The surface covered by the nanobody combined an acidic helix, a patch of hydrophobic side chains and an exposed β-strand. It belonged to a putative transcriptional regulator from Spirochaetia.

Target sequence: MRSLKNHLDNKLKSKSFKEKFEEEKELVNISIELQSLREKKGLSQSDLAKKAHVTQQQLSKIENGINCNLSTFLKVCHALDLEISIKNRKLSA

Starting nanobody: QVQLVESGGGVVQPGRSLRLSCAASGFTFSISDMGWYRQAPGKQRELVASINAADGSTNYADSVKGRFTISRDNSKNTMYLQMNSLKPEDTAVYYCAKITDFRYIYLYYWGQGTQVTVSS

Modelled complex:
Amino acid sequence: MRSLKNHLDNKLKSKSFKEKFEEEKELVNISIELQSLREKKGLSQSDLAKKAHVTQQQLSKIENGINCNLSTFLKVCHALDLEISIKNRKLSA
Amino acid sequence: QVQLVESGGGVVQPGRSLRLSCAASGFTFSISDMGWYRQAPGKQRELVASINAADGSTNYADSVKGRFTISRDNSKNTMYLQMNSLKPEDTAVYYCAKITDFRYIYLYYWGQGTQVTVSS
Repeated sequence: MRSLKNHLDNKLKSKSFKEKFEEEKELVNISIELQSLREKKGLSQSDLAKKAHVTQQQLSKIENGINCNLSTFLKVCHALDLEISIKNRKLSA
Repeated sequence: QVQLVESGGGVVQPGRSLRLSCAASGFTFSISDMGWYRQAPGKQRELVASINAADGSTNYADSVKGRFTISRDNSKNTMYLQMNSLKPEDTAVYYCAKITDFRYIYLYYWGQGTQVTVSS
């Protein structure tokens, strides 16, 4: 018979996994949007990196969903004529 | 090329109507969230109306509820804003936007804007 401790541990483990999965999914979804827009503007990674004043390696990390500096991300967005708005999420009561 | 081209702006008297159009190209319009924003001189750009691609749900600024209606025609890759009972405070440049709704951020791609002037 499962103990209360085992039940709670399973819930925490599942919640932690779900949070990591959603974070990784977000990075991938952002990378896909940026890569798609670059390609539809007819720009190579080298072209966009030069326009954004970042290295091609930094851009490649972004387009593969890998962590990067916030300033690097903002420079790439600006070079793609994108504007960012931060969502103000409310907590459930 | 991603392009958003607004049209239908103009000068009208208070109480009249205008219909704005946004012709979209260079992306899959039918699965994209879209919106209308406006910017009056000396003010920040503000949401007027948005329409969700998945379920067609709409959101309106309080100042335009009941007067403005956003719609889309996926067969024409075109979004519309029907503006009824126009007031002088509706005077602004109106921008079409492609909106990408991520978990923590929105990304916007803006059109060039169309002027709407409501004057007596």

Residues are numbered sequentially along each chain, not by an antibody convention. Every structure, and every gain or loss described, was a computational estimate rather than a measurement.

In the starting design, the backbone of the nanobody's third complementarity-determining region (CDR3) paired with the target strand at Glu83, Ser85 and Lys87. Each variant was compared with the parent, the best design up to that point. Mutations were in CDR3 unless noted, and the contact partners named for them belong to the target.

Asp101Pro + Ile105Glu + Tyr108Leu replaced a salt-bridge partner of Lys87, a side chain resting on Phe73 and Ile84, and a ring lying over Glu83 and Ser85. Predicted binding was greatly reduced, and no reliable pose emerged. Placing a carboxylate against hydrophobic residues was a likely cost.

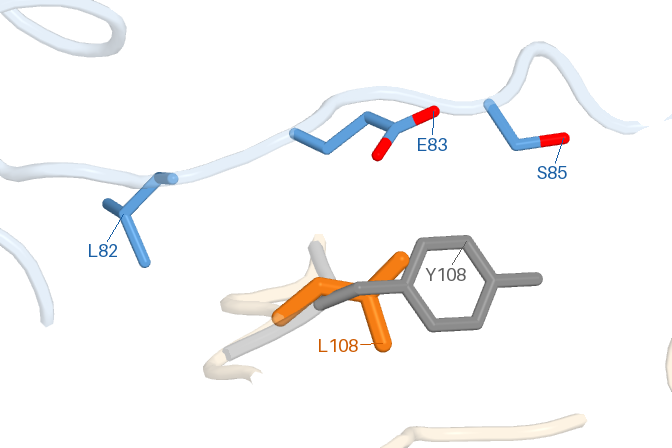
Tyr108Leu overlaid on the parent's pose, with the old side chain gray, the new one orange, and target Leu82, Glu83 and Ser85 blue. Dashes in these pictures mark polar contacts in a single prediction; the text goes by what most predictions agree on, which may be fewer bonds.

Thr100Asn + Ile105Tyr + Tyr108Lys changed the same isoleucine and tyrosine, plus a threonine hydrogen-bonded to Glu33. The variant was a far poorer predicted binder and could not be placed with confidence. Tyrosine may have been too bulky for the isoleucine's site.

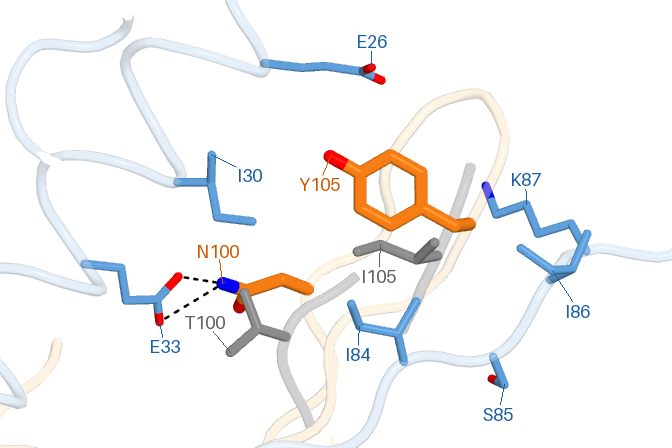
Ile105Tyr and Thr100Asn with target Ile30, Glu33 and Ile84.

Thr100Lys + Arg103Pro + Ile105Leu altered the Glu33 contact, an arginine salt-bridged to Glu22, and the packing against Phe73. The combination was computed to be unfavorable, with uncertain geometry. Proline lacks an amide hydrogen and might have disrupted the backbone hydrogen bond from position 103 to Glu26.

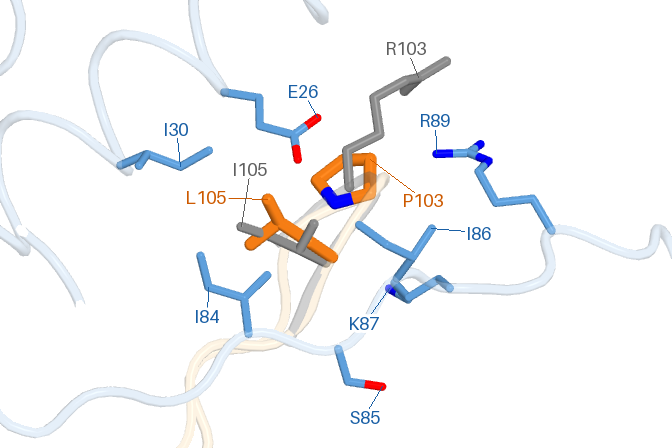
Ile105Leu and Arg103Pro with target Glu26, Ile30 and Ile84.

Arg103Leu + Tyr108Ser removed the arginine beside Glu22 and Glu26 and the ring covering the target strand. Predicted binding was reduced. The new contacts could not be assigned, but losing a positive charge near the acidic helix plausibly contributed.

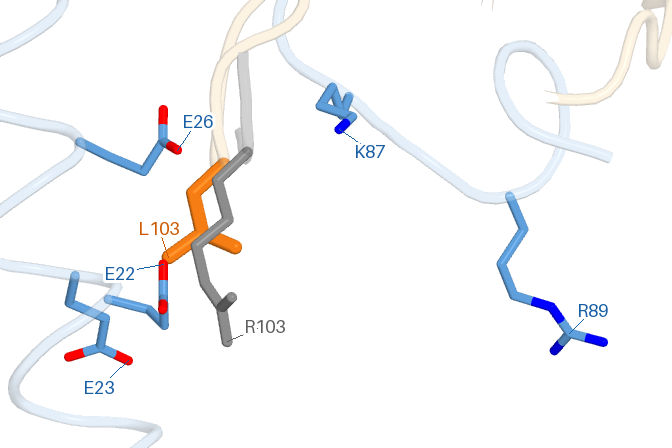
Arg103Leu with target Glu22, Glu23 and Glu26.

Asp101Ala + Tyr108His + Tyr109Phe changed residues touching Lys87, Glu83 and Leu82, respectively. These mutations were expected to hurt badly, and the pose was unresolved. The missing aspartate charge and the altered rings were all possible causes.

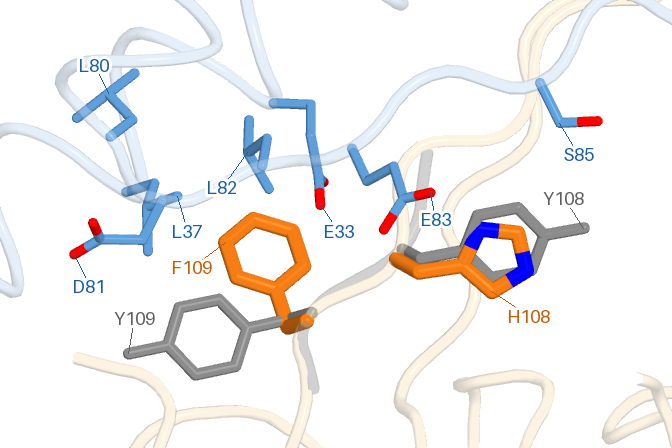
Tyr109Phe and Tyr108His overlaid on the parent's pose, with target Leu37, Leu82 and Glu83.

Asp101Ser + Arg103Leu + Ile105Ala replaced the charged partners of Lys87 and Glu22 and shortened the side chain against Phe73 and Ile84. The result was a poorer predicted binder with no dependable pose. Both electrostatic attraction and hydrophobic packing may have suffered.

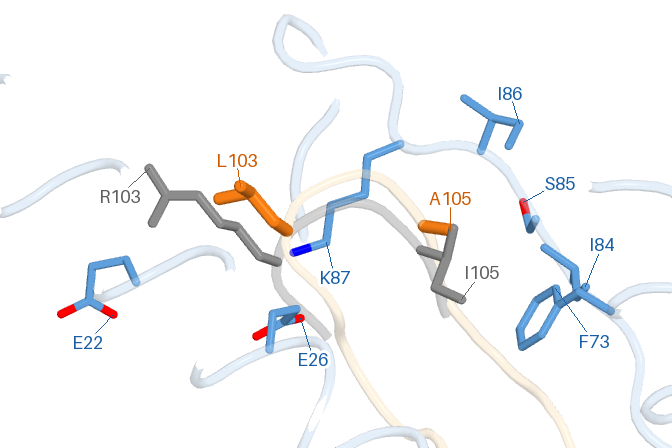
Ile105Ala and Arg103Leu with target Glu22, Phe73 and Ile84.

Arg103Gly + Tyr104Trp changed neighbors whose backbones hydrogen-bonded to Glu26. Predicted binding was sharply reduced, leaving the complex ill defined. A flexible glycine beside a larger ring could have unsettled this part of the loop.

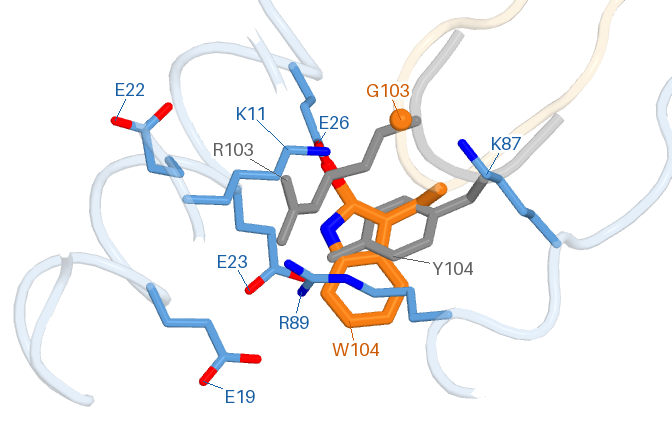
Tyr104Trp and Arg103Gly with target Glu22, Glu26 and Lys87.

Arg103Pro + Tyr104Phe + Ile105Leu spanned the segment running from Glu22 and Glu26 to the hydrophobic patch. It was computed to be strongly unfavorable and gave no trustworthy pose. Proline was the most drastic substitution, although the conservative ones could not be cleared of blame.

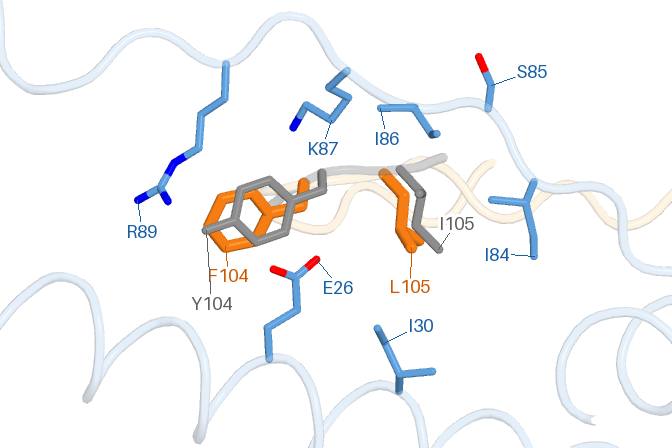
Tyr104Phe and Ile105Leu with target Glu26, Ile84 and Lys87.

Tyr106Gln + Tyr108Leu replaced the rings lying along the target strand, the first over Ser85 and Lys87, the second over Glu83 and Ser85. Predicted binding was improved, and this variant became the parent. Both positions kept their backbone hydrogen bonds, Gln106 still touched Lys87, and nanobody Leu107 shifted from Ile84 to Leu82. Strand pairing apparently did not require aromatic side chains, though the contacts did not explain the gain.

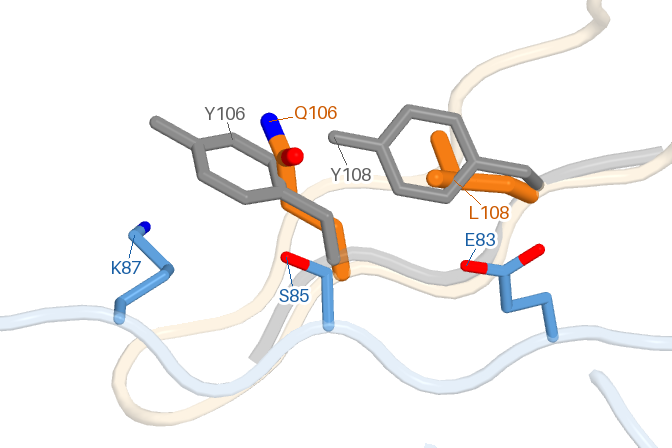
Tyr106Gln and Tyr108Leu with target Glu83, Ser85 and Lys87.

Leu108Arg changed a residue that met Glu83 only through its backbone. The mutation was expected to hurt. Arginine added a salt bridge to Glu83 and a hydrogen bond to Ser85, while nanobody Gln106 lost its packing against Lys87. Exposed polar contacts may not have repaid the cost of ordering and desolvating a long side chain in this setting.

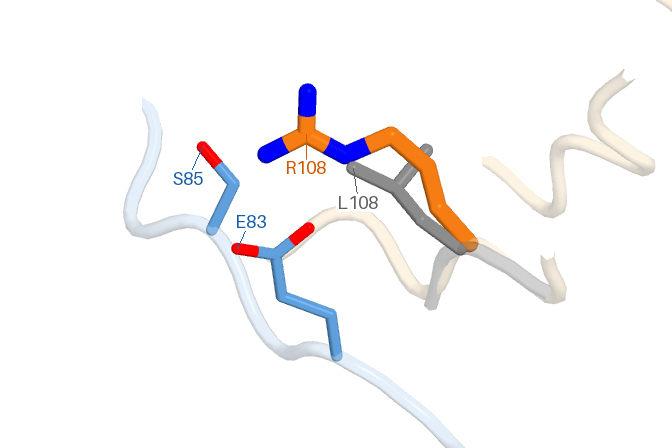
Leu108Arg with target Glu83 and Ser85.

Thr100Lys + Leu107Ile altered the hydrogen-bond partner of Glu33 and the leucine against Leu82. Predicted binding was reduced. Ile107 still reached Leu82, but Lys100 touched Glu33 without hydrogen bonding. Elsewhere in the nanobody, Tyr109 gained a hydrogen bond to Glu33, Lys98 lost its salt bridge to that glutamate, and Ile105 left Phe73, suggesting a less well seated loop.

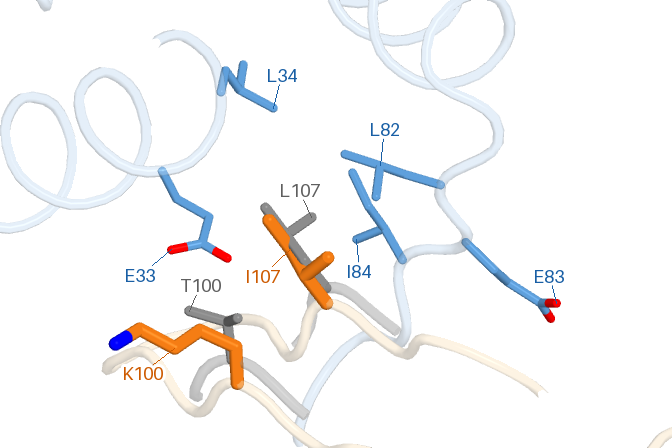
Leu107Ile and Thr100Lys with target Glu33, Leu82 and Ile84.

Thr100Lys + Arg103Lys + Leu108Arg changed residues bonded to Glu33, Glu26 and Glu83; in this parent, Arg103 also lay near the positively charged target Arg89. The variant was a much poorer predicted binder. Lys103 retained both the backbone bond and the like-charge neighbor, and Arg108 gained a hydrogen bond to Ser85. Position 100 again lost its hydrogen bond, a probable part of the penalty.

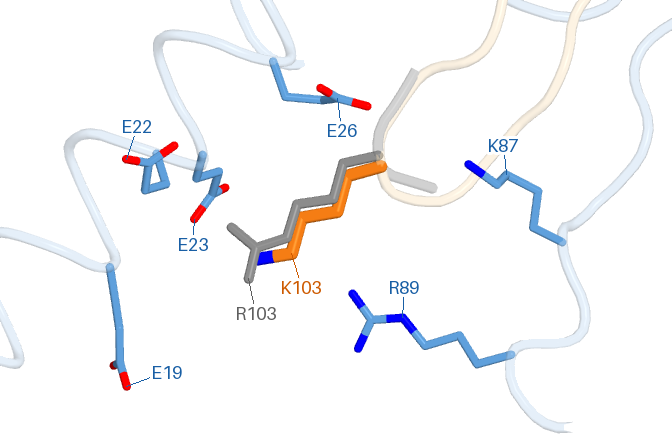
Arg103Lys with target Glu22, Glu26 and Arg89.

Thr100Lys + Arg103Lys + Leu108Asn involved the same contacts but put a neutral amide opposite Glu83. Predicted binding was again greatly reduced, this time without a credible pose. Suspicion fell on the shared lysines, although neither was tested alone.

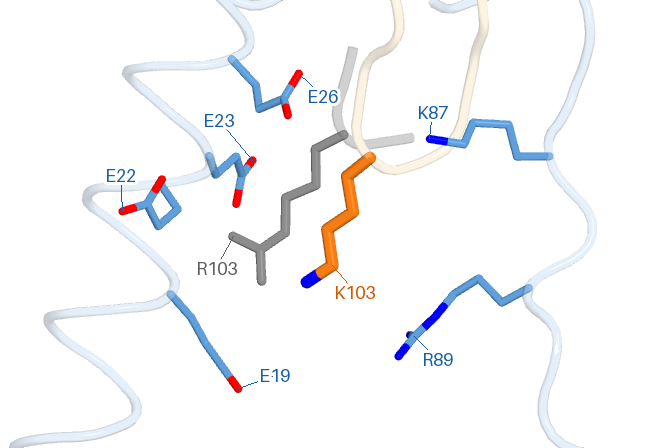
Arg103Lys with target Glu23, Glu26 and Lys87.

Tyr109Gly removed a ring that, in this parent, nestled among Leu37, Lys41, Asp81 and Leu82 and hydrogen-bonded to Lys41. This single mutation was computed to be highly unfavorable, and placement became uncertain. Glycine presumably left the site empty while loosening the backbone.

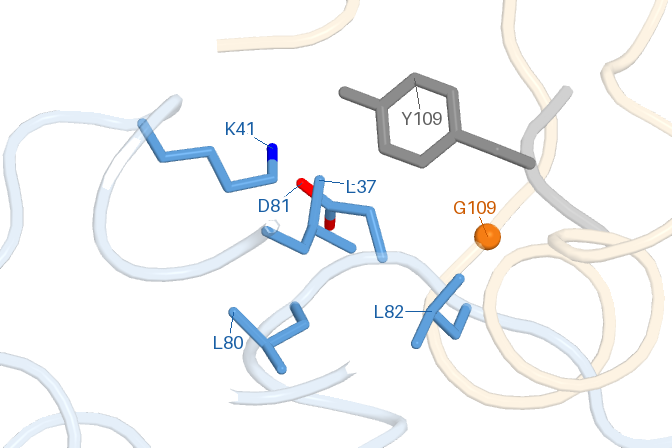
Tyr109Gly overlaid on the parent's pose, with target Leu37, Lys41 and Leu82.

Leu107Asn exchanged the side chain against Leu82 for a polar one of similar size. It was expected to hurt severely, and no clear binding mode remained. The amide probably could not replace its bonds to water on this hydrophobic surface.

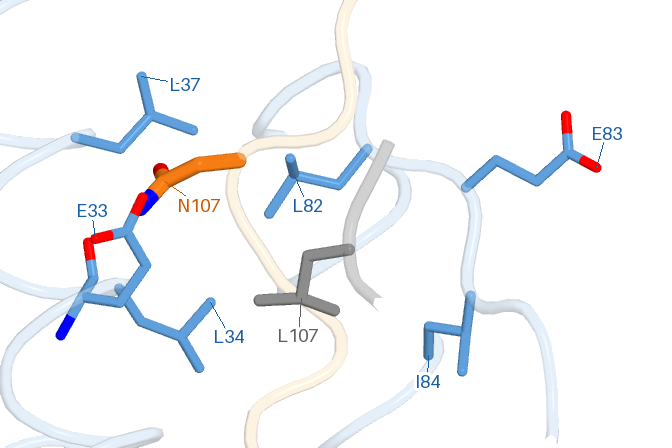
Leu107Asn overlaid on the parent's pose, with target Leu34, Leu82 and Ile84.

Thr100Ser removed a methyl group from the residue that touched and hydrogen-bonded to Glu33. The mutation was computed to be favorable and was carried forward. Serine preserved both interactions, and nanobody Leu107 now reached Ile84 as well as Leu82. Keeping the hydroxyl on a smaller side chain may have let the loop settle more closely.

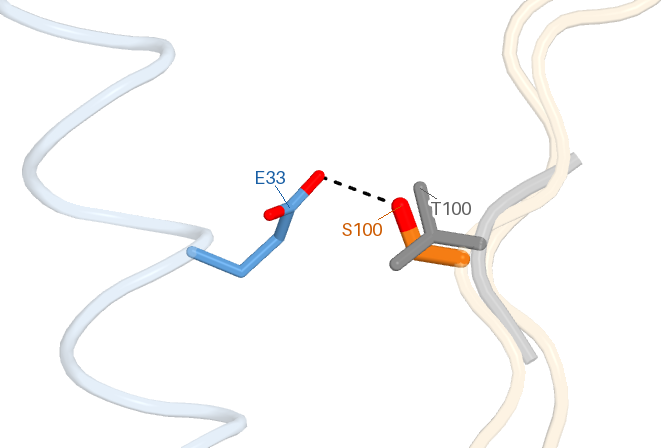
Thr100Ser with target Glu33.

Ile105Val + Gln106Asn + Leu107Asn changed consecutive residues resting on Phe73, Lys87, Leu82 and Ile84. Predicted binding was greatly reduced, and the pose was unreliable. Leu107Asn, already damaging alone, could have accounted for this, so the effects of the other mutations remained unknown.

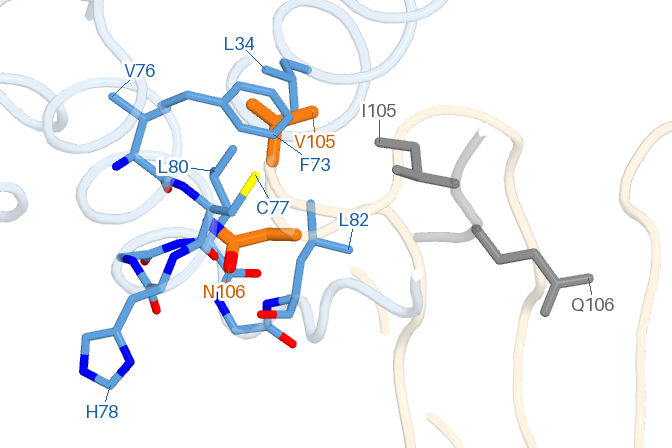
Gln106Asn and Ile105Val overlaid on the parent's pose, with target Phe73, Cys77 and Leu82.

Phe27Leu + Tyr104His + Leu108Arg replaced a CDR1 ring against Lys40, a ring against Arg89, and the leucine paired with Glu83. The variant was a better predicted binder and became the parent. His104 hydrogen-bonded to Glu26 and Arg89 while keeping its backbone bond to Lys87, and Arg108 engaged Glu83 and Ser85. Leu27 only grazed Lys40, which gained a hydrogen bond from nanobody Thr28. Because Leu108Arg alone had been unfavorable, the gain plausibly came from histidine's bridging, the CDR1 adjustment or their combination with arginine.

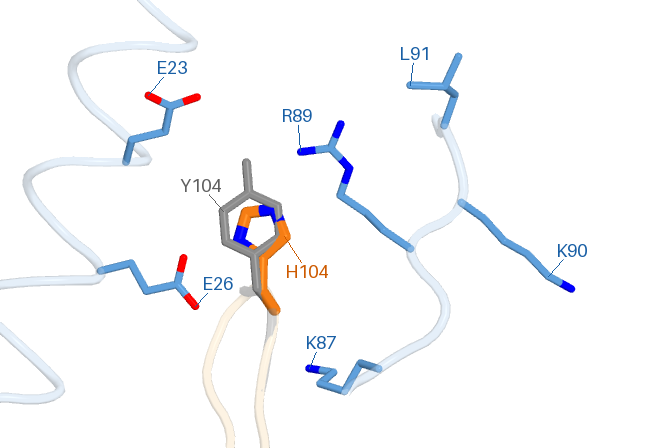
Tyr104His with target Glu26, Lys87 and Arg89.

Arg103Pro + His104Tyr + Arg108Asp altered the residues bonded to Glu26 and Arg89 and reversed the charge facing Glu83. The set was computed to be strongly unfavorable, with no convincing pose. Repulsion between carboxylates was one likely cause; another was proline, which appeared only in poorer predicted binders.

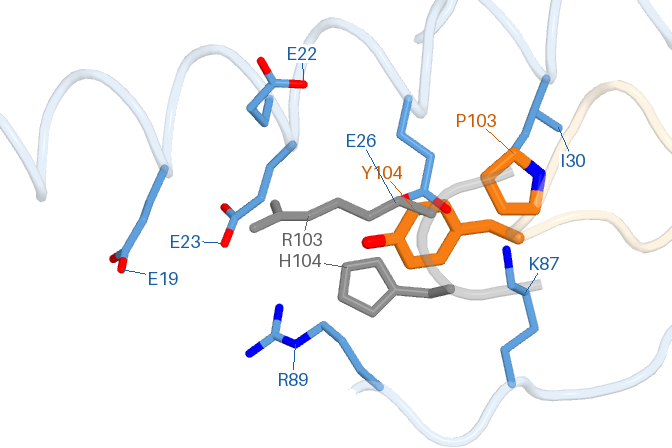
His104Tyr and Arg103Pro overlaid on the parent's pose, with target Glu26, Lys87 and Arg89.

The best design carried Phe27Leu + Thr100Ser + Tyr104His + Tyr106Gln + Tyr108Arg and was a far better predicted binder than the starting nanobody.

Final sequence: QVQLVESGGGVVQPGRSLRLSCAASGLTFSISDMGWYRQAPGKQRELVASINAADGSTNYADSVKGRFTISRDNSKNTMYLQMNSLKPEDTAVYYCAKISDFRHIQLRYWGQGTQVTVSS

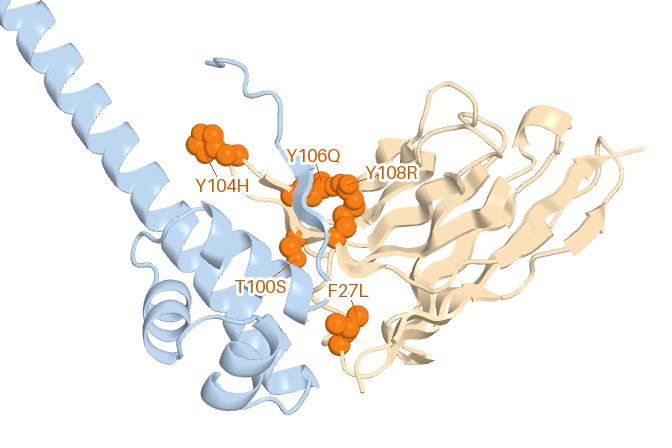
The final complex, with the target pale blue, the nanobody pale orange and side chains that differ from the start as orange spheres.

For this target, the predictions favored a CDR3 that paired with the exposed strand through the backbones of positions 104, 106 and 108, while Ile105, Leu107 and Tyr109 covered the hydrophobic patch. Single mutations gave the clearest support for a nonpolar side chain at 107, a substantial one such as tyrosine at 109, and a small hydroxyl-bearing one at 100, beside target Glu33. Histidine at 104 and glutamine at 106 were favored in combinations, and the value of arginine at 108 remained ambiguous. The best design also kept Phe102 and Arg103 against the acidic helix, with Lys98 and Asp101 salt-bridged to target Glu33 and Lys87.

The predictions argued against asparagine at 107 and glycine at 109 and, less directly, against lysine at 100, proline in the loop, aspartate at 108, and replacing Asp101, Arg103 or Ile105. An added salt bridge was not by itself enough to improve predicted binding.